# A nanobody against the helical face of UPF0346 protein AKA01nite_12130

The surface covered by the nanobody was a mostly helical face of UPF0346 protein AKA01nite_12130, from Lactobacillales. It was rich in acidic side chains, with aromatic residues and methionines set among them. All structures and binding outcomes described here came from computational prediction, and none was measured experimentally.

Target sequence: MRRSFYHYVKTLRDPYKKDNITLFANAVDNDGTFPKHSTHYNELSDYLEMNGDYVISMEVFDEVFQMYKDNNK

Starting nanobody (VHH) sequence: QVQLQESGGGLVQPGGSLRLSCAASGSIYSILSEGWYRQTPGNQRELVATIFESGATNYADSLKGRFTISRENAENTVYLQMNSLKPEDTAIYYCKYRIQIGPYRSEQYWGQGTQVTVSS

Modelled complex:
């Protein structure tokens, strides 16, 4: 069964790394309203535009989403 | 290549209304969201309102009830109806389109800005 974007992103958490991808992953983990079952780019990008105050840029999200697709074959 | 054309700004008295519009043209694959931001000198650009492909809307908390975002899909045009305008609404207003350019990628396009001045 394919895992969701949320569950993939949780594997990228690290409290000691300061790169933008890790910071994004840590923030998503702390976001209690994040869509935990979604696999869809448009749904997730809309959510983050609406609710993602913690996202430095949508380019970070696009990069992580590409990583998700590459690792969730 | 996407071109945005803003209109509708200007000078208005307190309590008045203005309607901003922003039309997108060019090579548009899919529009993910359309929105309005505003900026005063020395400050960061701040969200006013966004409308998403789904029809869902998002407003800055302080502007709820006075401003309404809407769109015309046939013309790729987004509108901002601004009512009960106050001097603190004076700013340059920018439209923004977020356009999908690939299955997992989007880009943002910004208008040149239109001045709104609320003054007695």
């Amino acid at each position: 069964m394919r895992r969701s974007f949320y569950h993939y992103v949780k594997t990228l958490r690290d409290p000691y790394k300061k790169d933008n991808i890790t910071l994004f992953a840590n923030a998503v983990d702390n976001d209690g309203t994040f869509p935990k079952h979604s696999t869809h780019y448009n749904e997730l990008s809309d959510y983050l535009e609406m609710n993602g105050d913690y996202v430095i840029s949508m380019e970070v999200f696009d990069e992580v989403f590409q990583m998700y697709k590459d690792n969730n074959k | 290549q996407v071109q945005l054309q803003e209109s509708g700004g200007g000078l208005v008295q307190p309590g008045g209304s203005l309607r901003l519009s922003c039309a997108a043209s060019g090579s548009i694959y899919s529009i993910l969201s359309e929105g309005w931001y505003r900026q005063t000198p020395g400050n960061q650009r701040e969200l006013v309102a966004t409308i998403f492909e789904s029809g869902a809307t998002n407003y800055a908390d302080s502007l709820k009830g006075r401003f309404t975002i809407s769109r015309e899909n046939a013309e790729n045009t987004v509108y901002l109806q601004m009512n009960s305008l106050k001097p603190e609404d004076t700013a340059i207003y920018y439209c923004k389109y977020r356009i999908q350019i690939g299955p997992y990628r989007s880009e943002q396009y910004w208008g040149q800005g239109t001045q709104v001045t609320v003054s007695s």

Residues were numbered sequentially along each chain, without an antibody numbering scheme. All three binding loops (CDRs) of the starting design reached the target. In CDR1, Ser33 hydrogen-bonded to target Glu49. In CDR2, Phe52 and Asn58 lay against target Met50. In CDR3, Lys96 and Arg98 formed salt bridges to the acidic surface, while Tyr104 and Ser106 met the region around target Tyr41. Each mutant was made from, and compared with, the best design up to that point, termed the working design.

## 1. F52I

The CDR2 mutation F52I was predicted to be advantageous. Isoleucine rested against the same target residues as the phenylalanine had, Asp46, Glu49 and Met50, so an aromatic ring appeared unnecessary there. Elsewhere, binder Arg98 gained a hydrogen bond to target Tyr41 and contact with target Met58, while salt bridges from binder Lys96 to target Glu49 and from Arg98 to target Asp46 were lost. The smaller side chain may have let the loops settle differently. Ile52 was carried forward.

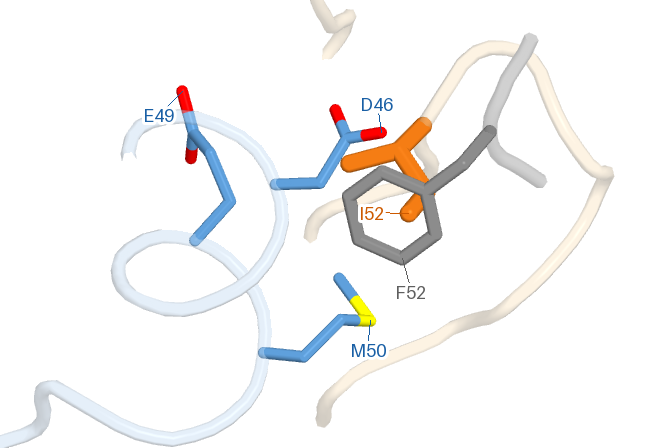
F52I beside target Asp46, Glu49 and Met50, with the old side chain in gray, the new one in orange and target residues in blue. In every panel, a dashed line is a polar contact in that particular model; the text follows the consensus of the predictions, so the two can differ.

## 2. R98K and Q100M

Together, the CDR3 mutations R98K and Q100M were predicted to be severely damaging. In the working design, Arg98 hydrogen-bonded to target Tyr41 and Ser45, formed salt bridges with target Glu49 and Asp62, and lay against target Met58. Binder Gln100 hydrogen-bonded to target Asn42. The mutant could not be placed reliably on the target and was discarded. Lysine kept the charge but probably could not span arginine's polar network, although the two mutations were not separated here.

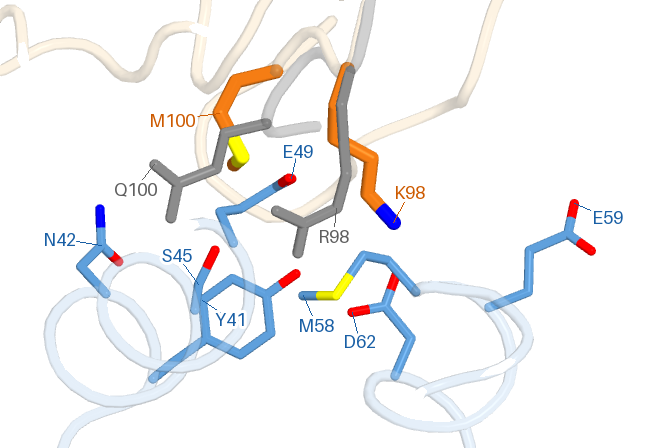
R98K and Q100M, laid onto the earlier design's pose, with target Tyr41, Asn42, Ser45, Glu49, Met58, Glu59 and Asp62.

## 3. R98T

On its own, R98T was predicted to be highly damaging. No dependable binding arrangement emerged. Threonine is short and uncharged, and presumably could not reach between target Glu49 and Asp62 as the arginine had. Because nothing else was changed, this mutant tied the loss directly to binder position 98, and Arg98 was retained.

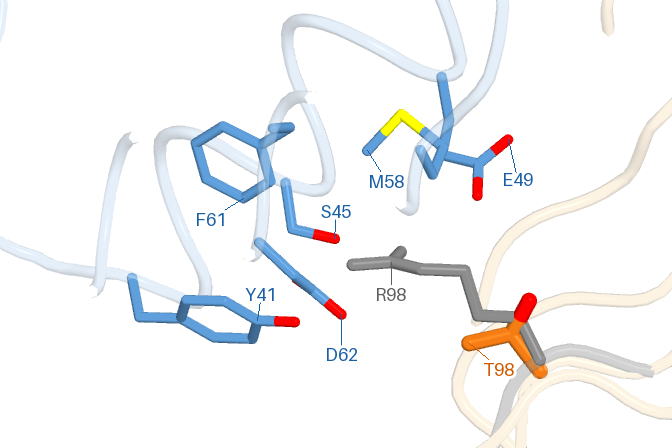
R98T, superimposed on the earlier design's pose, among target Tyr41, Ser45, Glu49, Met58, Phe61 and Asp62.

## 4. Q100Y and P103M

Combining Q100Y with P103M in CDR3 was predicted to be strongly damaging. Gln100 had hydrogen-bonded to target Asn42, whereas Pro103 had only grazed target Tyr41. The mutant's position on the target was too uncertain for new contacts to be read. A bulky tyrosine might have crowded the interface, or removing proline might have loosened the loop. Neither mutation was kept.

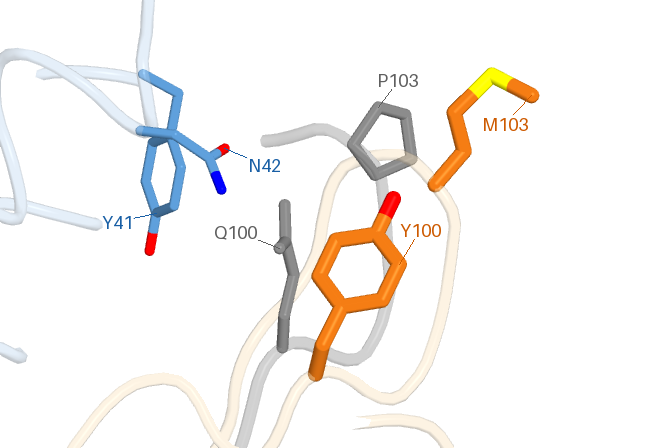
Q100Y and P103M, overlaid on the earlier design's pose, near target Tyr41 and Asn42.

## 5. N58K

In CDR2, N58K was predicted to be advantageous. Asn58 had lain against target Met50 and hydrogen-bonded to the backbone of target Glu49. Lysine gave up that hydrogen bond, preserved the methionine contact and formed a salt bridge with Asp53 in a target loop. Its long hydrocarbon stem and charged tip seemed well matched to a nonpolar residue beside an acidic one. Lys58 entered the working design.

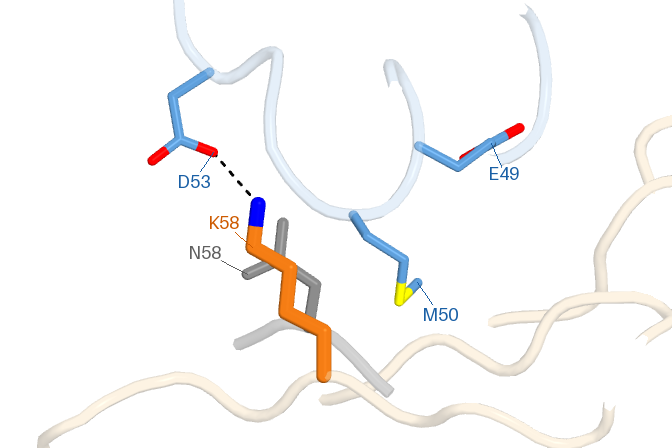
N58K with target Glu49, Met50 and Asp53.

## 6. E53R and Q100L

The mutant carrying E53R in CDR2 and Q100L in CDR3 was predicted to be advantageous. Binder Glu53 had only brushed target Asn42, and in the current working design Gln100 made merely glancing contact with target Tyr41 and Asn42. After mutation, Arg53 rested against Asn42 and Leu100 against the Tyr41 ring. A positive charge plausibly suited the acidic surface, and leucine the aromatic ring, but their contributions could not be separated. Both were carried forward.

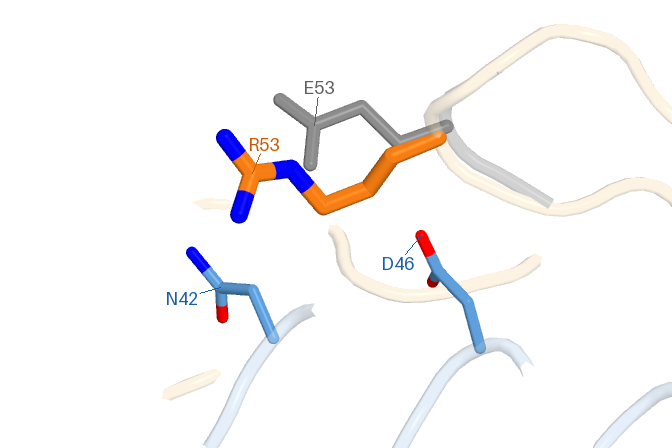
E53R near target Asn42 and Asp46.

## 7. Y104I

The CDR3 mutation Y104I was predicted to be damaging. Tyr104 had lain across target Tyr41, Phe65 and Lys69. Isoleucine still touched these residues and also reached target Gln66, so the list of partners did not explain the decline. A broad, flat ring may have fitted this partly aromatic patch better than a branched aliphatic group. Tyr104 stayed.

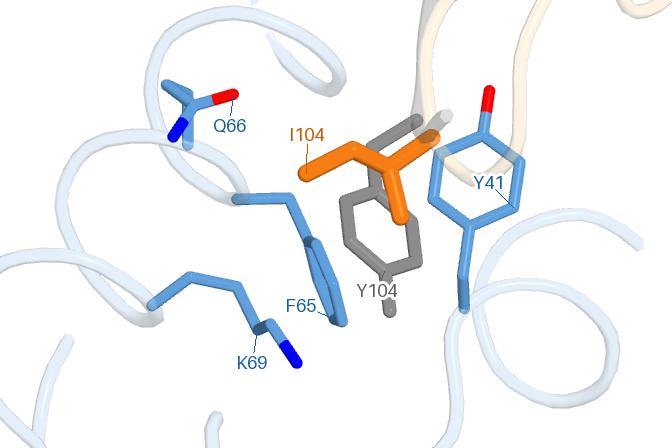
Y104I against target Tyr41, Phe65, Gln66 and Lys69.

## 8. S106P

Further along CDR3, S106P was predicted to be severely damaging. Ser106 had hydrogen-bonded to target Asp62 through both its backbone and its side chain. Proline, which has neither an amide hydrogen nor a hydroxyl, simply lay against target Tyr41 and Asp62. Binder Leu100 also lost contact with Tyr41, while binder Gln108 came against target Glu59. The missing hydrogen bonds were the likeliest cause, and the mutant was rejected.

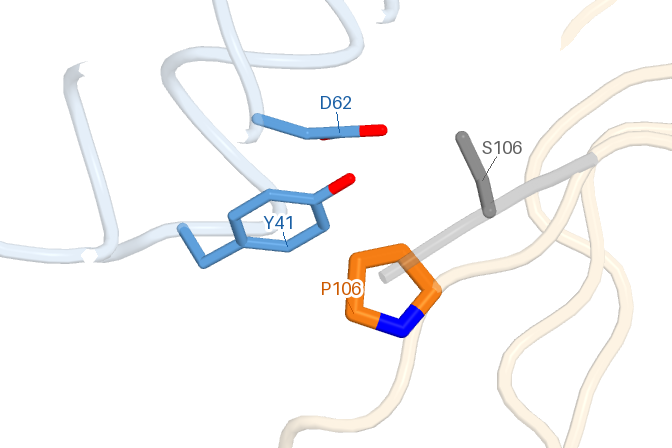
S106P beside target Tyr41 and Asp62.

## 9. T57P and S106D

The pairing of T57P in CDR2 with S106D in CDR3 was predicted to be highly damaging. Thr57 had scarcely reached target Met50, whereas Ser106 had been hydrogen-bonded to target Asp62. No trustworthy complex was obtained. Aspartate would have set a negative charge beside the target carboxylate, although proline might also have distorted CDR2. The working design was left unchanged.

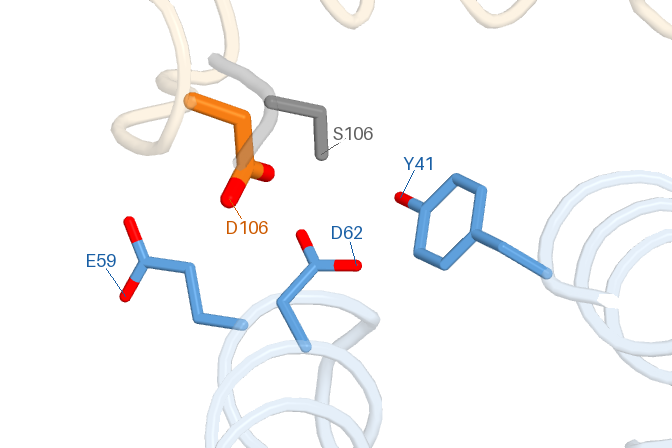
S106D with target Tyr41, Glu59 and Asp62.

## 10. L32D

In CDR1, L32D was predicted to be strongly damaging. Leu32 had rested on target Tyr41, but aspartate made only faint contact with target Tyr41, Asn42, Ser45 and Asp46. A new contact between binder Ala56 and target Met50 did not compensate. The mutation probably suffered both from removing a hydrophobic contact and from bringing an acid toward an acidic surface. Leu32 was retained.

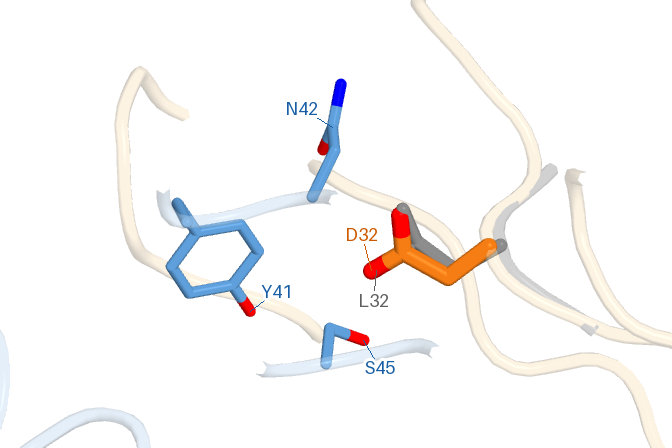
L32D near target Tyr41, Asn42 and Ser45.

## 11. S30T

The conservative CDR1 mutation S30T was predicted to be tolerated, leaving the design essentially level. Neither serine nor threonine made a persistent contact with the target, so the added methyl group apparently had little to engage or obstruct. With no evident gain, it was not adopted.

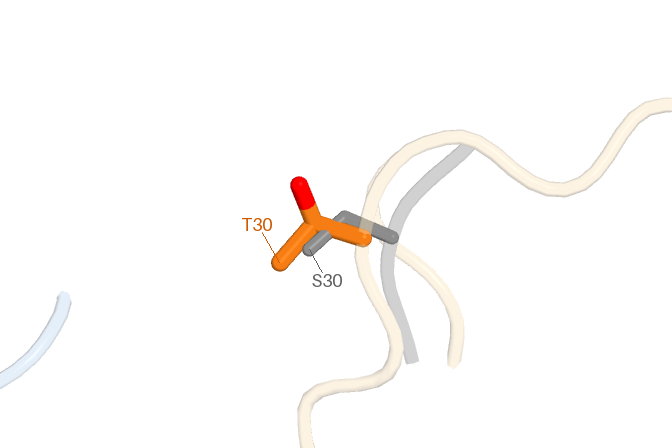
S30T, with no target residue close enough to be drawn.

## 12. S106Y

Introducing S106Y into CDR3 was predicted to be severely damaging. Tyrosine lay against target Tyr41 and Asp62 but lacked serine's hydrogen bonds to the latter. Binder Leu100 parted from target Tyr41, and binder Tyr104 from target Tyr41 and Phe65, although binder Gln108 gained contact with target Glu59. As with proline, the Asp62 hydrogen bonds were lost, and here the large ring may also have displaced the loop. Ser106 was kept.

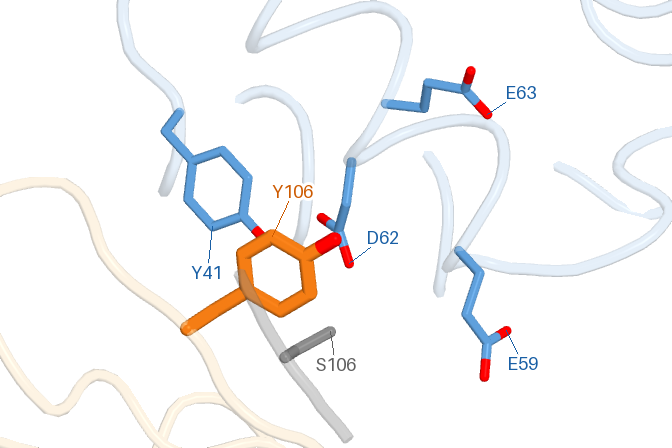
S106Y among target Tyr41, Glu59, Asp62 and Glu63.

## 13. L32W

The CDR1 mutation L32W was predicted to be highly damaging. Tryptophan preserved leucine's contact with target Tyr41, extended to target Asn42 and Ser45, and hydrogen-bonded to Ser45. Binder Leu100, however, lost its own contact with Tyr41, suggesting that the indole gained ground at a neighbour's expense. Taken with L32D, this pointed to a site suited to a moderately sized hydrophobic residue. The mutant was set aside.

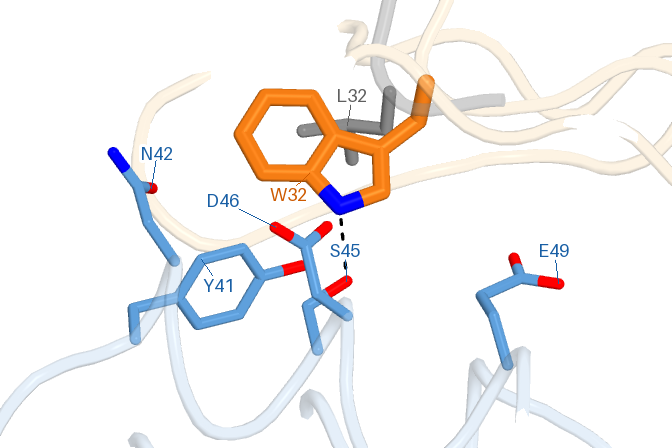
L32W with target Tyr41, Asn42, Ser45, Asp46 and Glu49.

## 14. P103H

Within CDR3, P103H was predicted to be tolerated, with no appreciable change. Proline and histidine each only skimmed target Gln66, consistent with a position at the rim of the interface. The loop therefore did not appear to depend strictly on proline. The working design nevertheless kept Pro103.

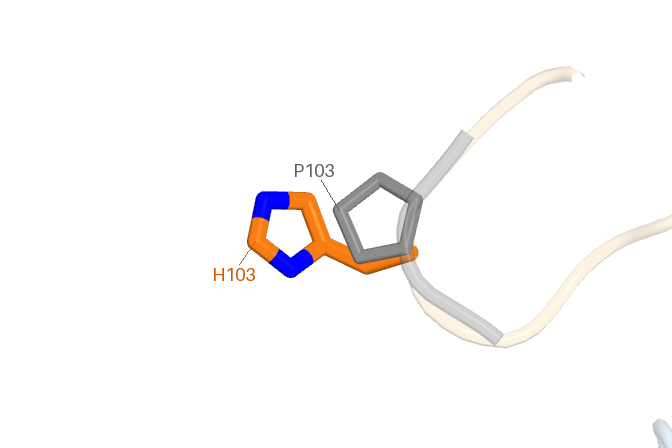
P103H, with no target residue near enough to appear.

## 15. A56M and R105H

The combination of A56M in CDR2 and R105H in CDR3 was predicted to be tolerated, but brought no benefit. Met56 settled against target Met50, which alanine had hardly reached. Arg105 had grazed target Tyr41 and Asp62, and histidine grazed only Asp62. Both mutations may have been neutral, or better packing may have offset the loss of a positive charge. Neither was carried forward.

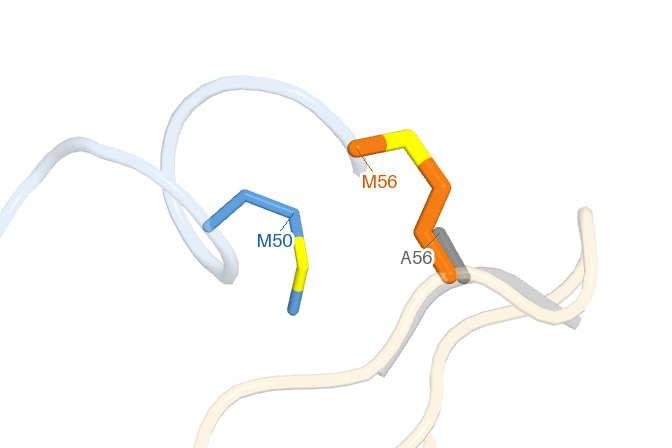
A56M beside target Met50.

## 16. L32T and I52L

Made together, L32T in CDR1 and I52L in CDR2 were predicted to be strongly damaging. Thr32 lost leucine's contact with target Tyr41 and only brushed target Glu49. Leu52 covered target Asp46, Glu49 and Met50, as isoleucine had. The lost contact and the earlier results at binder position 32 made L32T the likelier cause, but an effect of the altered branching at position 52 could not be excluded. Both were dropped.

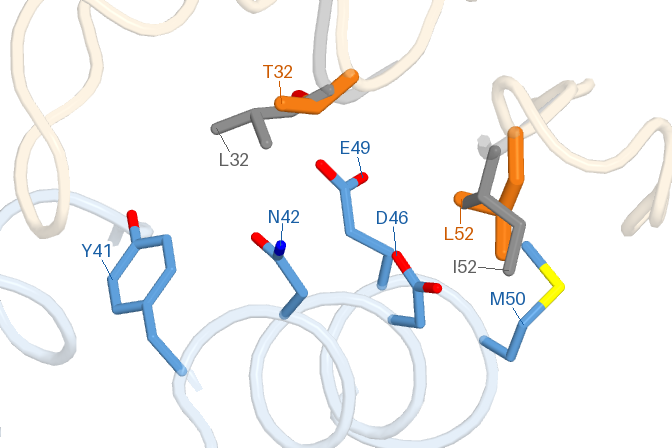
I52L and L32T with target Tyr41, Asn42, Asp46, Glu49 and Met50.

## 17. Y104E

In CDR3, Y104E was predicted to be damaging. Glutamate maintained contact with target Tyr41, Phe65 and Lys69 and added a salt bridge to the lysine. That charge pair apparently did not repay the loss of the ring. Since isoleucine had also fallen short, aromatic shape seemed more useful here than either hydrophobicity alone or a complementary charge. Tyr104 remained.

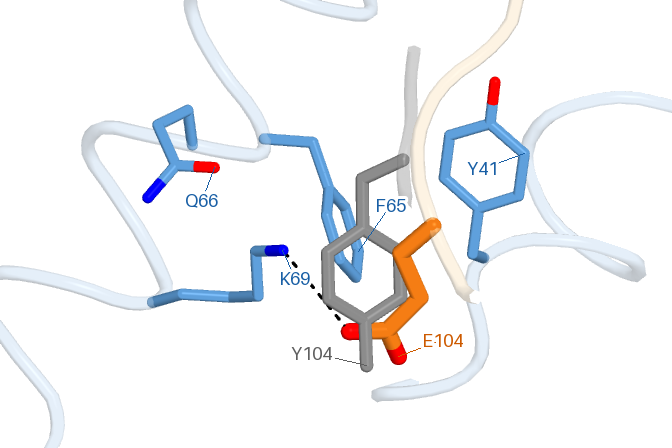
Y104E against target Tyr41, Phe65, Gln66 and Lys69.

## 18. S106N

The CDR3 mutation S106N was predicted to be severely damaging. Whereas serine had been hydrogen-bonded to target Asp62, the mutant had no well-defined placement on the target. Asparagine can donate hydrogen bonds, so polarity alone seemed insufficient, and the site probably called for serine's small size and hydroxyl geometry. The mutation was not kept.

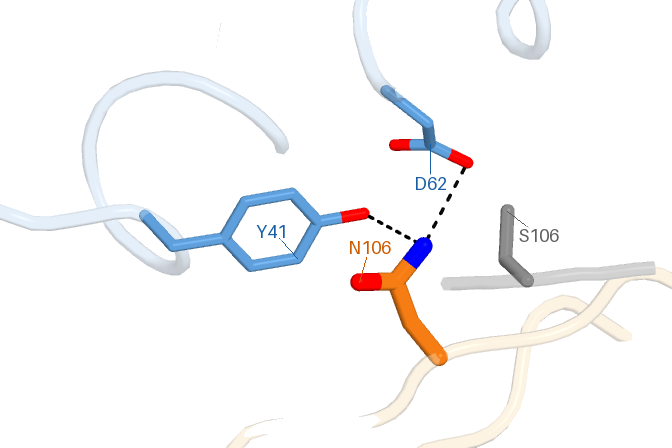
S106N near target Tyr41 and Asp62.

## 19. E34Q and I52V

Jointly, E34Q in CDR1 and I52V in CDR2 were predicted to be advantageous. Binder residue 34 made no lasting target contact in either form, and valine retained isoleucine's contacts with target Asp46, Glu49 and Met50. New hydrogen bonds reached Asp46 from the backbone of binder Arg53 and from the backbone and side chain of binder Ser54. The smaller valine may have let CDR2 approach more closely, while glutamine may have eased repulsion from the acidic face. Neither effect was isolated, and both mutations were adopted.

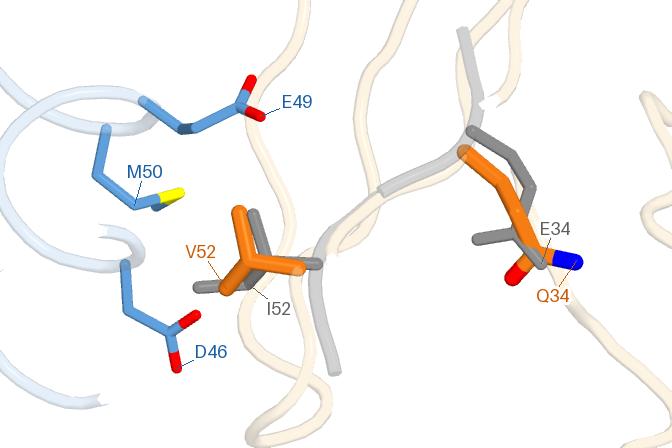
I52V and E34Q with target Asp46, Glu49 and Met50.

## The final design and the preferences of the target

The best design overall carried E34Q, F52V, E53R, N58K and Q100L relative to the starting nanobody. Together these mutations were predicted to be highly advantageous, and the interface was modelled with confidence.

Final sequence: QVQLQESGGGLVQPGGSLRLSCAASGSIYSILSQGWYRQTPGNQRELVATIVRSGATKYADSLKGRFTISRENAENTVYLQMNSLKPEDTAIYYCKYRILIGPYRSEQYWGQGTQVTVSS

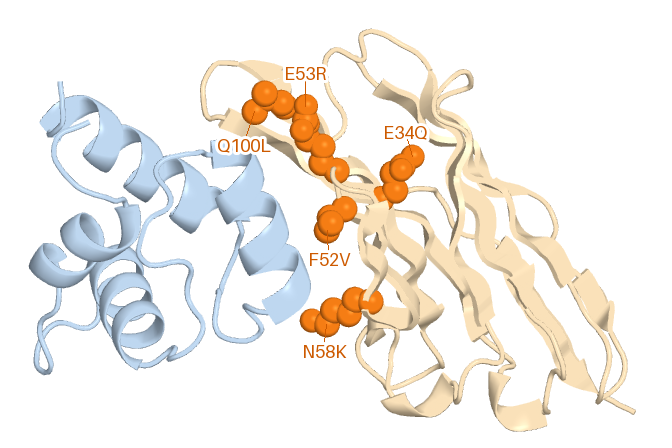
The whole final complex, with the target in pale blue, the binder in pale orange and side chains that differ from the start as orange spheres.

The predictions favored a precise polar core in CDR3. Binder Arg98 bridged target Glu49 and Asp62 while hydrogen-bonding to target Tyr41 and Ser45, and the small Ser106 held Asp62 through its backbone and hydroxyl. Around this core, target Tyr41 was best served by leucine at binder position 32 and an aromatic ring at 104, which also covered target Phe65 and Lys69. Binder Leu100 joined this cluster, though it was never tested alone.

Over target Asp46, Glu49 and Met50, the favored designs had a compact, beta-branched residue at binder position 52, flanked by hydrogen bonds from binder Ser33, Arg53 and Ser54. Lysine at binder position 58 reached target Asp53. Fewer acidic and more basic binder residues accompanied several gains, whereas the mutations S30T, P103H and the A56M and R105H pair made little difference.

The predictions argued against replacing binder Arg98 or Ser106, placing a small polar or very bulky residue at position 32, or exchanging the ring at 104 for additional contacts. Overall, they favored a binder that met this acidic face with well-placed positive charges and fitted its nonpolar patches without crowding them.